# Mutating an antibody Fv against a cupin 2 barrel protein

The target is a cupin 2 conserved barrel domain-containing protein from Gammaproteobacteria.

Target sequence: MSLQNILQTFAVINPNKQVSTEIADSSLYQRLNEDYNSFKGCELVSCYTFDKDWDSWEIHPAGDELVILMSGLVTFVIESGVETRETCLSKPGDYVVVPKGHWHTARLSKSSTVLFITPGEDTQHRSA

Starting Fv, numbered sequentially along each chain: VH: QVQLQESGPGLVKPSETLSLTCTVSGYSITGIQYWGWIRQPPGKGLEWIGSIYYLSSAIYNPSLKTRVTISVDTSKNQFSLKLSSVTAADTAVYYCARLGFELKRWRPASPLGIDIWGQGTMVTVSS VL: QSALTQPPSASGSPGQSVTISCTGTSSNIGGYNSVSWYQQHPGKAPKLMIYEVSKRPSGVPDRFSGSKSGNTASLTVSGLQAEDEADYYCSSVDSSNIRVFGGGTKLTVL

A model of the two together, with the target as the first chain:
Amino acid sequence: MSLQNILQTFAVINPNKQVSTEIADSSLYQRLNEDYNSFKGCELVSCYTFDKDWDSWEIHPAGDELVILMSGLVTFVIESGVETRETCLSKPGDYVVVPKGHWHTARLSKSSTVLFITPGEDTQHRSA
Amino acid sequence: QVQLQESGPGLVKPSETLSLTCTVSGYSITGIQYWGWIRQPPGKGLEWIGSIYYLSSAIYNPSLKTRVTISVDTSKNQFSLKLSSVTAADTAVYYCARLGFELKRWRPASPLGIDIWGQGTMVTVSS
Amino acid sequence: QSALTQPPSASGSPGQSVTISCTGTSSNIGGYNSVSWYQQHPGKAPKLMIYEVSKRPSGVPDRFSGSKSGNTASLTVSGLQAEDEADYYCSSVDSSNIRVFGGGTKLTVL
Repeated sequence: MSLQNILQTFAVINPNKQVSTEIADSSLYQRLNEDYNSFKGCELVSCYTFDKDWDSWEIHPAGDELVILMSGLVTFVIESGVETRETCLSKPGDYVVVPKGHWHTARLSKSSTVLFITPGEDTQHRSA
Repeated sequence: QVQLQESGPGLVKPSETLSLTCTVSGYSITGIQYWGWIRQPPGKGLEWIGSIYYLSSAIYNPSLKTRVTISVDTSKNQFSLKLSSVTAADTAVYYCARLGFELKRWRPASPLGIDIWGQGTMVTVSS
Repeated sequence: QSALTQPPSASGSPGQSVTISCTGTSSNIGGYNSVSWYQQHPGKAPKLMIYEVSKRPSGVPDRFSGSKSGNTASLTVSGLQAEDEADYYCSSVDSSNIRVFGGGTKLTVL
């Protein structure tokens, strides 16, 4: 296997714990749906740099998400029932678990790079 | 600021290979964007030739696919065009360009359009 | 077919509004929100005016607007000014990531 950079090439962990690499180009999420049985039982290891608040909320009904700060300053806002909580990630290595089935979004005061491990099956969005 | 500059011969003989290079400054060619070539024959419209993401195969206009190669040289922060077996119909201004997109989590990518263009270089195919 | 059809010309007087159409198919304009519009003055490279159907890049005046309905995209230029006189091209990407352009529209400000 050749050297990869998670900022450019993501990793899929399948239900059998085998790892495939997927280039983060414009067709990425179409391929994740088409090539991995609608992403059933899979995890995506991805890394994004954000420079503004998310414009939507996300929900992952298939399992918990790990969210790990690589650099920057980001606050994740997570709904739990009728309440929300905010968790600020400020030091490299800080992380939070987004529980299965909880809406969440991110708020940024500066450019931040974040590593995600996501059970992406049936991920949904709603407007912020 | 990001700038793109075409370079290469302005005159190419029929049946030979047109070869152009685009030098990218102010942005790494290994960033998450597509790089491509568009041409415009004199007095005519724009024609997309092809695009490349540096980690993947290029995508080409089907009308040119058998004659065109686009490649990346990451060490020089450049990408290039080769168009073989040229004729007078290949006479045009050639633009290199950045074809942007924004990767969206768990959604289709957002197309950002061709946001950066080179100045263009005229290539004439003549004996 | 992936070709996009634009009228070859359009005109208006200063201060008026002009709309330029771009007609494709369900395989490109109708099925995807990838329409972009380019302005080109003589001897110059094209400049992006509208992307993702209706969004303006930073620095493009809000008198330039875009929309689509079915298989037809539109660029509207309101409050026409002399510098708006140029060629305008639409572009879209189809399901195979093939990019096509319209034939161009010469906008004349009378």

All structures and binding changes here are computed predictions, and none has been measured.

## Trial 1

Heavy Gly100 goes to Arg and heavy Pro111 to Asn. Both sit in CDR-H3, without steady target contact. In this variant, predicted recognition of the target improves over the starting design, so it becomes the template.

Neither new side chain engages the target, though heavy Ser56 gains a hydrogen bond to target Asp25. Replacing glycine and proline may change the loop's preferred shape, but neither mutation can be credited separately.

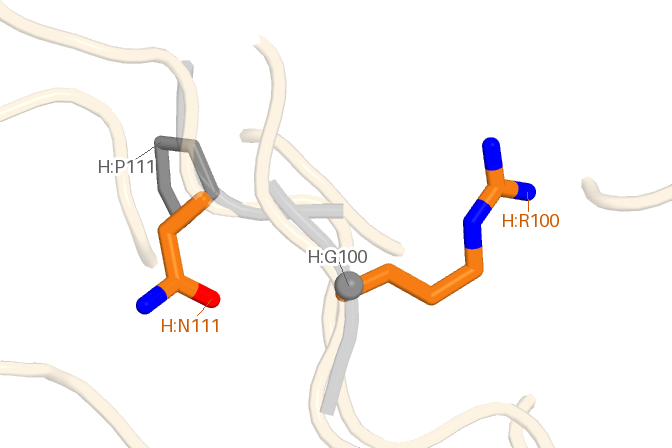
Heavy Gly100 to Arg and Pro111 to Asn, old side chains gray and new ones orange, with no target residue (blue in these close-ups) near enough to draw. Throughout, dashed lines are the polar contacts of just the one model drawn; the discussion ignores those that don't recur across predictions.

## Trial 2

Heavy Arg105 and Arg107, in CDR-H3, both go to Phe. Arg105 forms salt bridges with target Glu58 and Glu65 and lies against Tyr48, Phe50, Trp54 and Phe116. Arg107 rests on target His125. Predicted affinity turns out much lower, and the template stays.

Phe105 keeps a backbone hydrogen bond to target His125 and touches Tyr29, Tyr48 and Glu58, while Phe107 still meets His125. The likely cost is at 105, where a neutral ring cannot pair with the glutamates.

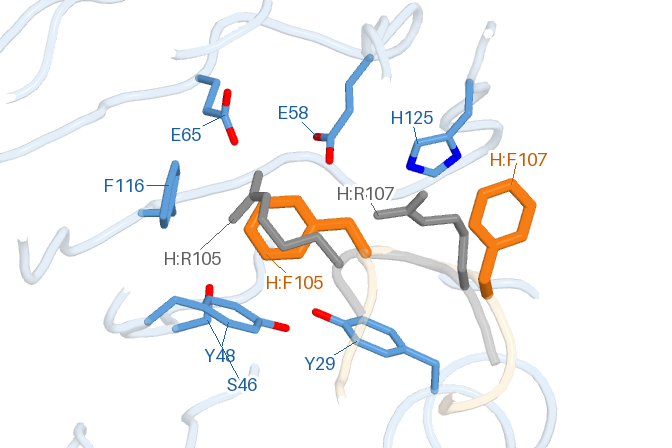
Heavy Arg105 and Arg107 to Phe, with target Tyr29, Tyr48, Glu58, Glu65, Phe116 and His125.

## Trial 3

Heavy Tyr54 to Ser, in CDR-H2, comes with heavy Arg107 to Glu. The tyrosine hydrogen-bonds to target Gln8, and the arginine leans on target His125. The variant is expected to bind far less strongly and is dropped.

Ser54 no longer reaches Gln8. Glu107 still touches His125 but brings negative charge near target Asp55. Either change could be responsible.

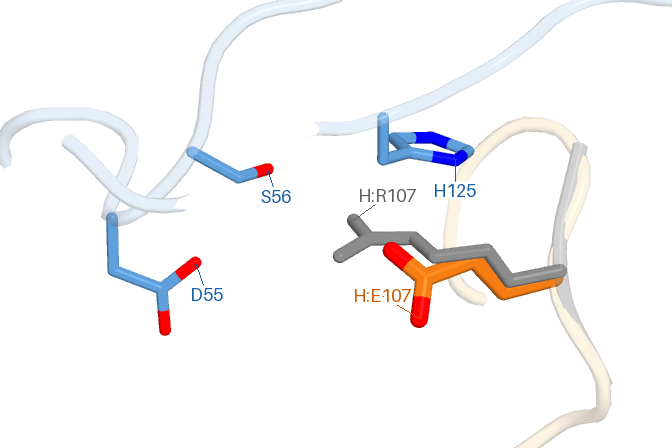
Heavy Arg107 to Glu, with target Asp55, Ser56 and His125.

## Trial 4

Heavy Ser56 goes to Arg and heavy Trp106 to Lys. Ser56, in CDR-H2, hydrogen-bonds to target Asp25. Trp106, in CDR-H3, nestles among target Tyr29, Leu32, Phe39, Leu44, Thr118, Gly120 and Thr123. Modelled recognition is far poorer than in the template, which is retained.

Lys106 keeps only Tyr29, Gly120 and Thr123, and a slim, charged chain probably fills this hydrophobic pocket poorly. Arg56 forms a salt bridge with Asp25 but approaches the like-charged target Arg31, so it may contribute too.

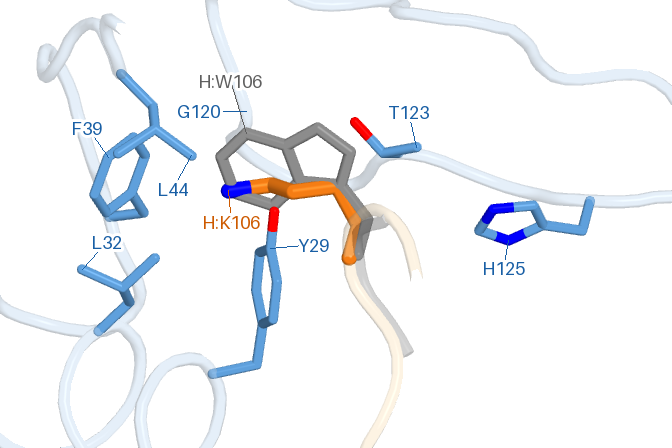
Heavy Trp106 to Lys, with target Tyr29, Leu32, Phe39, Leu44, Gly120 and Thr123.

## Trial 5

Heavy Ile32, which only grazes target Leu7 and Ala24 from CDR-H1, goes to Gly. Computed affinity turns out higher, and the mutation joins the template.

Gly32 has no steady target contact. Shedding a branched side chain may relieve crowding or let the loop settle, though the contacts do not establish that.

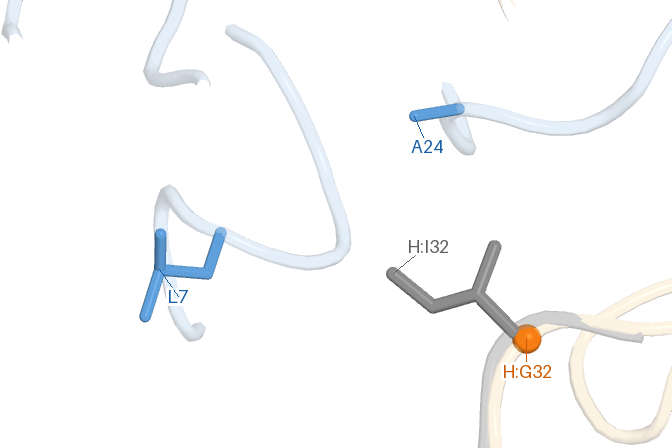
Heavy Ile32 to Gly, with target Leu7 and Ala24.

## Trial 6

Heavy Ser56 to Arg is paired with heavy Leu103 to Asn. Ser56 hydrogen-bonds to target Asp25, while Leu103, in CDR-H3, sits against target Phe10, Ala24, Leu28, Tyr29 and Tyr48. This variant is predicted to bind less strongly, so the template stands.

Asn103 trades that packing for hydrogen bonds to the backbone of Ala24 and Asp25, plausibly a poor exchange in a greasy patch. Arg56 again pairs with Asp25 close to target Arg31, and heavy Tyr54 loses its bond to target Gln8, so the cause may be shared.

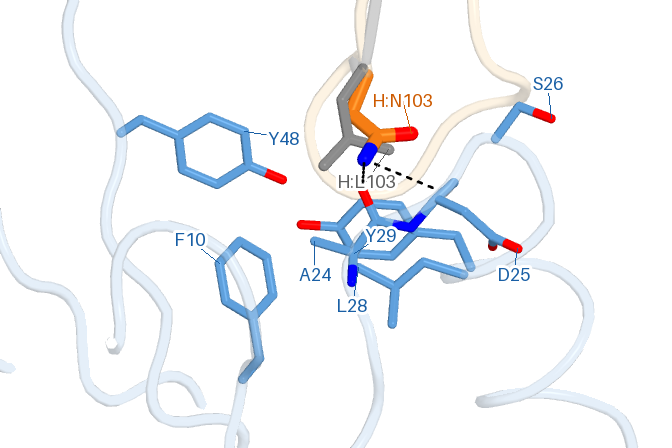
Heavy Leu103 to Asn, with target Phe10, Ala24, Asp25, Leu28, Tyr29 and Tyr48.

## Trial 7

Heavy Arg107 goes to Thr. In the current template, the arginine forms a salt bridge with target Asp55, hydrogen-bonds to target Ser56 and His125, and lies against the histidine. Predicted recognition about equals the template's, and the mutation is not adopted.

Thr107 merely brushes target Tyr29 and His125. The arginine's polar contacts apparently add little, perhaps because water competes for them.

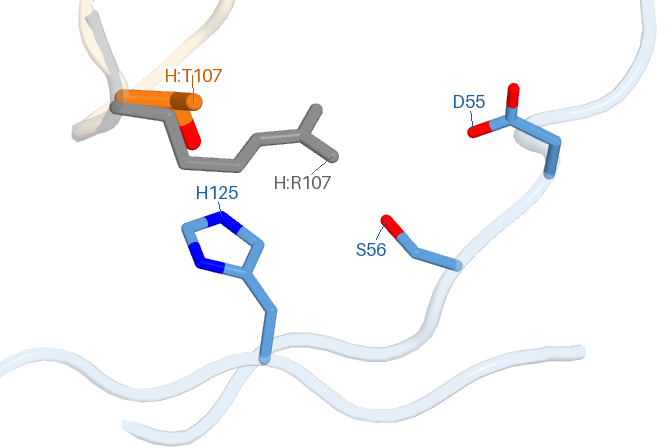
Heavy Arg107 to Thr, with target Asp55, Ser56 and His125.

## Trial 8

Heavy Arg107 goes to Gln, again changing the partner of target Asp55, Ser56 and His125. Modelled affinity turns out essentially unchanged, and the template keeps Arg.

Gln107 touches and hydrogen-bonds to His125, without the salt bridge. Like threonine, it suggests that positive charge is optional here.

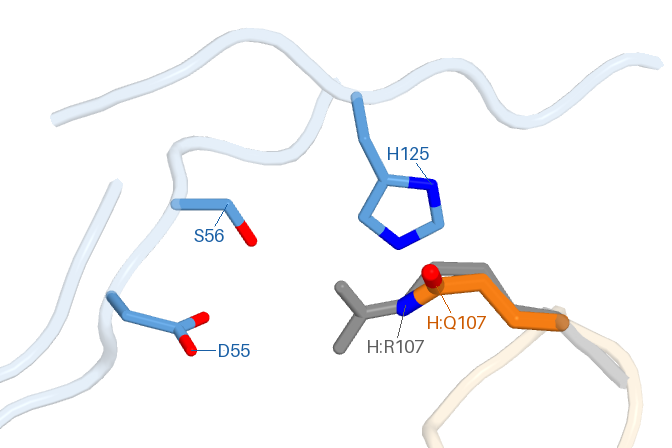
Heavy Arg107 to Gln, with target Asp55, Ser56 and His125.

## Trial 9

Heavy Tyr34 goes to His and light Asn97 to Glu. Tyr34, in CDR-H1, rests on target Ser26 and hydrogen-bonds to its side chain and backbone. Asn97, in CDR-L3, skims target Ser27. The variant is expected to bind less strongly and is set aside.

His34 keeps the side-chain bond but loses the backbone bond and packing, probably through shorter reach. Glu97 only grazes Ser26 and Ser27, and its share is unclear.

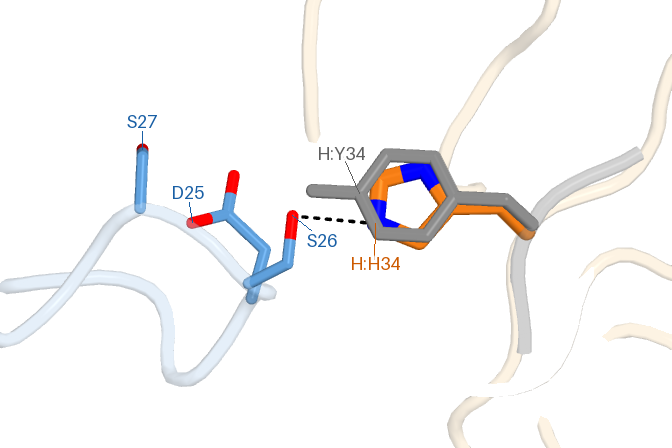
Heavy Tyr34 to His, with target Asp25, Ser26 and Ser27.

## Trial 10

Heavy Leu55 goes to Phe and heavy Leu103 to Ile. Leu55, in CDR-H2, contacts target Ile23, and Leu103 fills the patch between target Phe10 and Tyr48. Computed recognition is poorer than in the template, which stays.

Phe55 keeps Ile23 and adds target Gln8, but heavy Tyr54 loses its hydrogen bond to that glutamine. Ile103, branched closer to the backbone, misses Phe10. Both mutations preserve hydrophobicity, so shape seems to matter at one or both sites.

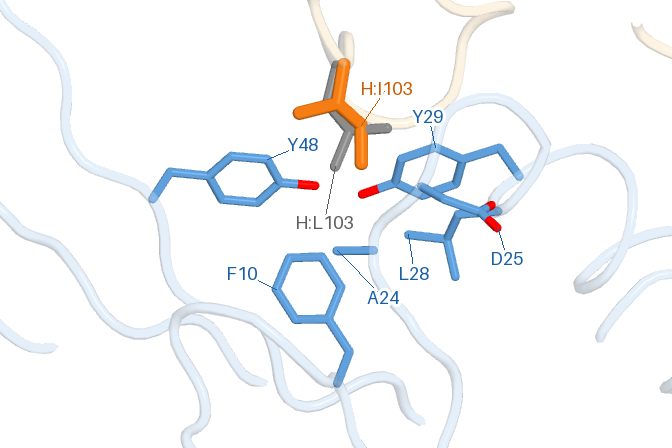
Heavy Leu103 to Ile, with target Phe10, Ala24, Leu28, Tyr29 and Tyr48.

## Trial 11

Heavy Leu55, lying on target Ile23, goes to His. Heavy Phe101, which covers target Asp25 and Ser26 from CDR-H3, goes to Gln. Predicted affinity turns out far lower, and neither is kept.

His55 hardly reaches Ile23, Gln101 retains only Ser26, and heavy Ser56 loses its bond to Asp25. The polar replacements likely loosen the hold on this stretch of the target.

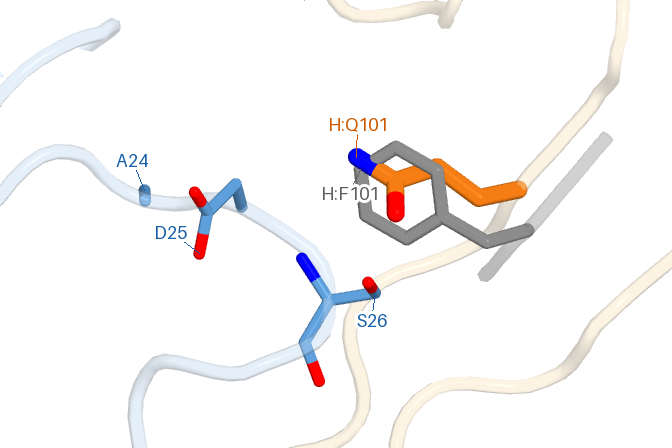
Heavy Phe101 to Gln, with target Ala24, Asp25 and Ser26.

## Trial 12

Heavy Tyr53 goes to Trp and heavy Arg107 to Tyr. Tyr53, in CDR-H2, sits against target Ile23 and Asp25, while Arg107 engages target Asp55, Ser56 and His125. The variant is predicted to bind much less strongly, leaving the template unchanged.

Trp53 keeps the same neighbors, Tyr107 retains only packing with His125, and heavy Tyr34 loses its bond to the backbone of target Ser26. Since Thr and Gln are tolerated at 107, the missing salt bridge is an unlikely explanation. Ring bulk at either position may be the problem.

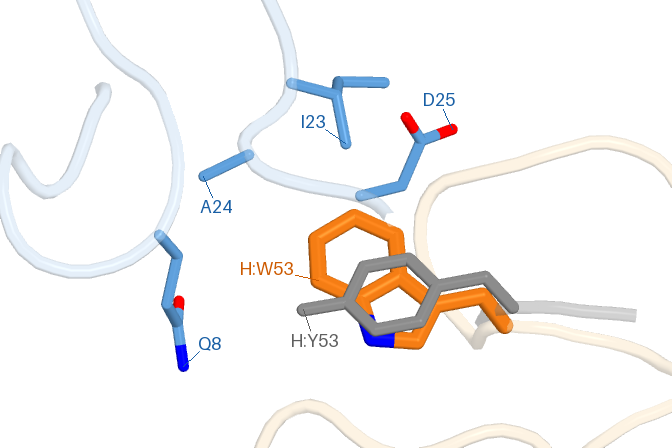
Heavy Tyr53 to Trp, with target Gln8, Ile23, Ala24 and Asp25.

## Trial 13

Heavy Leu55 goes to Trp and heavy Phe101 to Leu. The old side chains contact target Ile23 and the Asp25–Ser26 pair, respectively. Modelled recognition falls far below the template's, and the pair is discarded.

Trp55 leaves Ile23 for target Gln8, hydrogen-bonding to its backbone, and Leu101 touches only Ser26. Heavy Tyr53 also loses Ile23, and heavy Leu103 loses target Phe10 and Leu28, suggesting a wider disturbance of the fit.

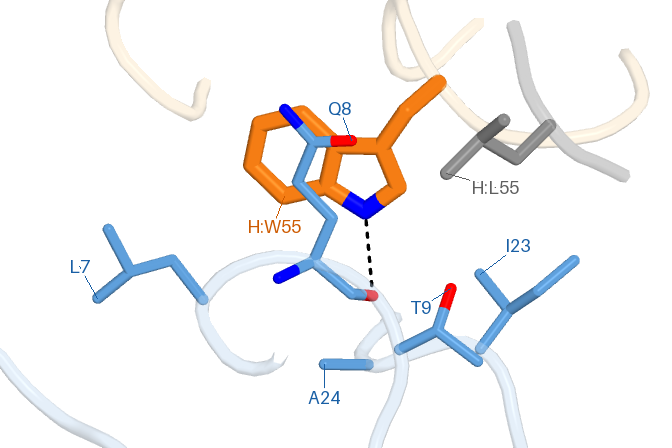
Heavy Leu55 to Trp, with target Leu7, Gln8, Thr9, Ile23 and Ala24.

## Trial 14

Heavy Tyr34, which touches and hydrogen-bonds to target Ser26, goes to Leu. Computed affinity turns out lower, so Tyr stays.

Leu34 makes only glancing contact with Ser26, and its side chain cannot hydrogen-bond. Along with the histidine variant, this suggests that tyrosine's reach and hydroxyl both count.

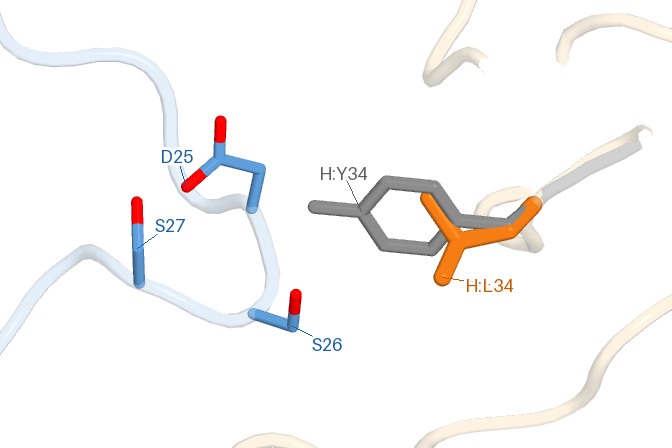
Heavy Tyr34 to Leu, with target Asp25, Ser26 and Ser27.

## Trial 15

Heavy Leu55, resting on target Ile23, goes to Glu. The variant is expected to bind less strongly and is not carried forward.

Glu55 has no steady target contact, and heavy Ser56 loses its bond to target Asp25. Heavy Ser57 picks up Ile23, apparently without compensating. A carboxylate is probably a poor partner for this nonpolar side chain.

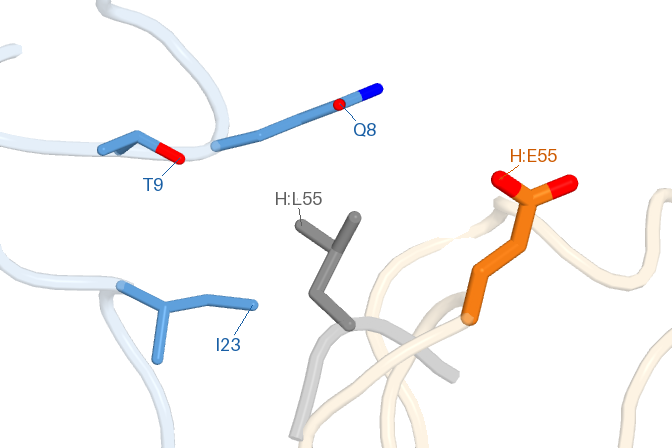
Heavy Leu55 to Glu, with target Gln8, Thr9 and Ile23.

## The final design and what the target favors

The best design is the template from trial 5, carrying heavy Ile32 to Gly, Gly100 to Arg and Pro111 to Asn. Its interface is confidently modelled, and it is predicted to bind far better than the starting Fv.

Final sequence: VH: QVQLQESGPGLVKPSETLSLTCTVSGYSITGGQYWGWIRQPPGKGLEWIGSIYYLSSAIYNPSLKTRVTISVDTSKNQFSLKLSSVTAADTAVYYCARLRFELKRWRPASNLGIDIWGQGTMVTVSS VL: QSALTQPPSASGSPGQSVTISCTGTSSNIGGYNSVSWYQQHPGKAPKLMIYEVSKRPSGVPDRFSGSKSGNTASLTVSGLQAEDEADYYCSSVDSSNIRVFGGGTKLTVL

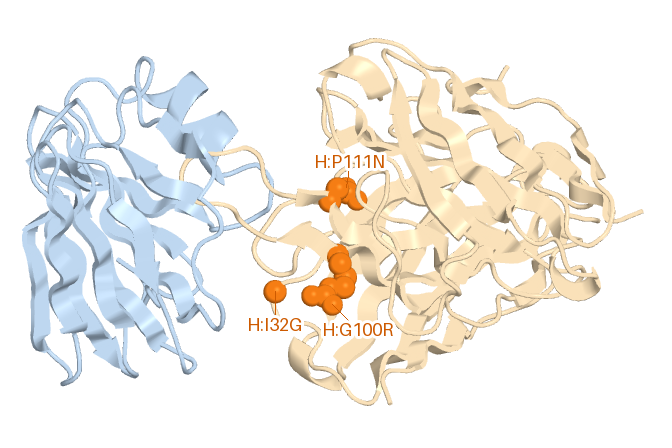
The final complex, target pale blue and binder pale orange, with side chains that differ from the start as orange spheres.

The predictions favor a heavy-chain interface centered on CDR-H3: Arg105 against target Glu58 and Glu65, a large aromatic at 106 in the pocket around target Leu32 and Phe39, and leucine at 103 beside target Phe10. These preferences are inferred from contacts and paired mutations.

Along target Ile23 to Ser26, single mutations support heavy Tyr34 for hydrogen bonding and Leu55 for nonpolar packing. Paired ones suggest also keeping heavy Tyr53, Ser56 and Phe101, plus Tyr54 for target Gln8. Heavy 107 accepts Arg, Thr or Gln.

The predictions argue against removing the charge at heavy 105, putting polar groups at 55, 103 or 106, or adding bulkier rings to CDR-H2. The gains come from loop positions without steady target contact, so the favored approach is to preserve the contacting side chains and vary the residues that support them.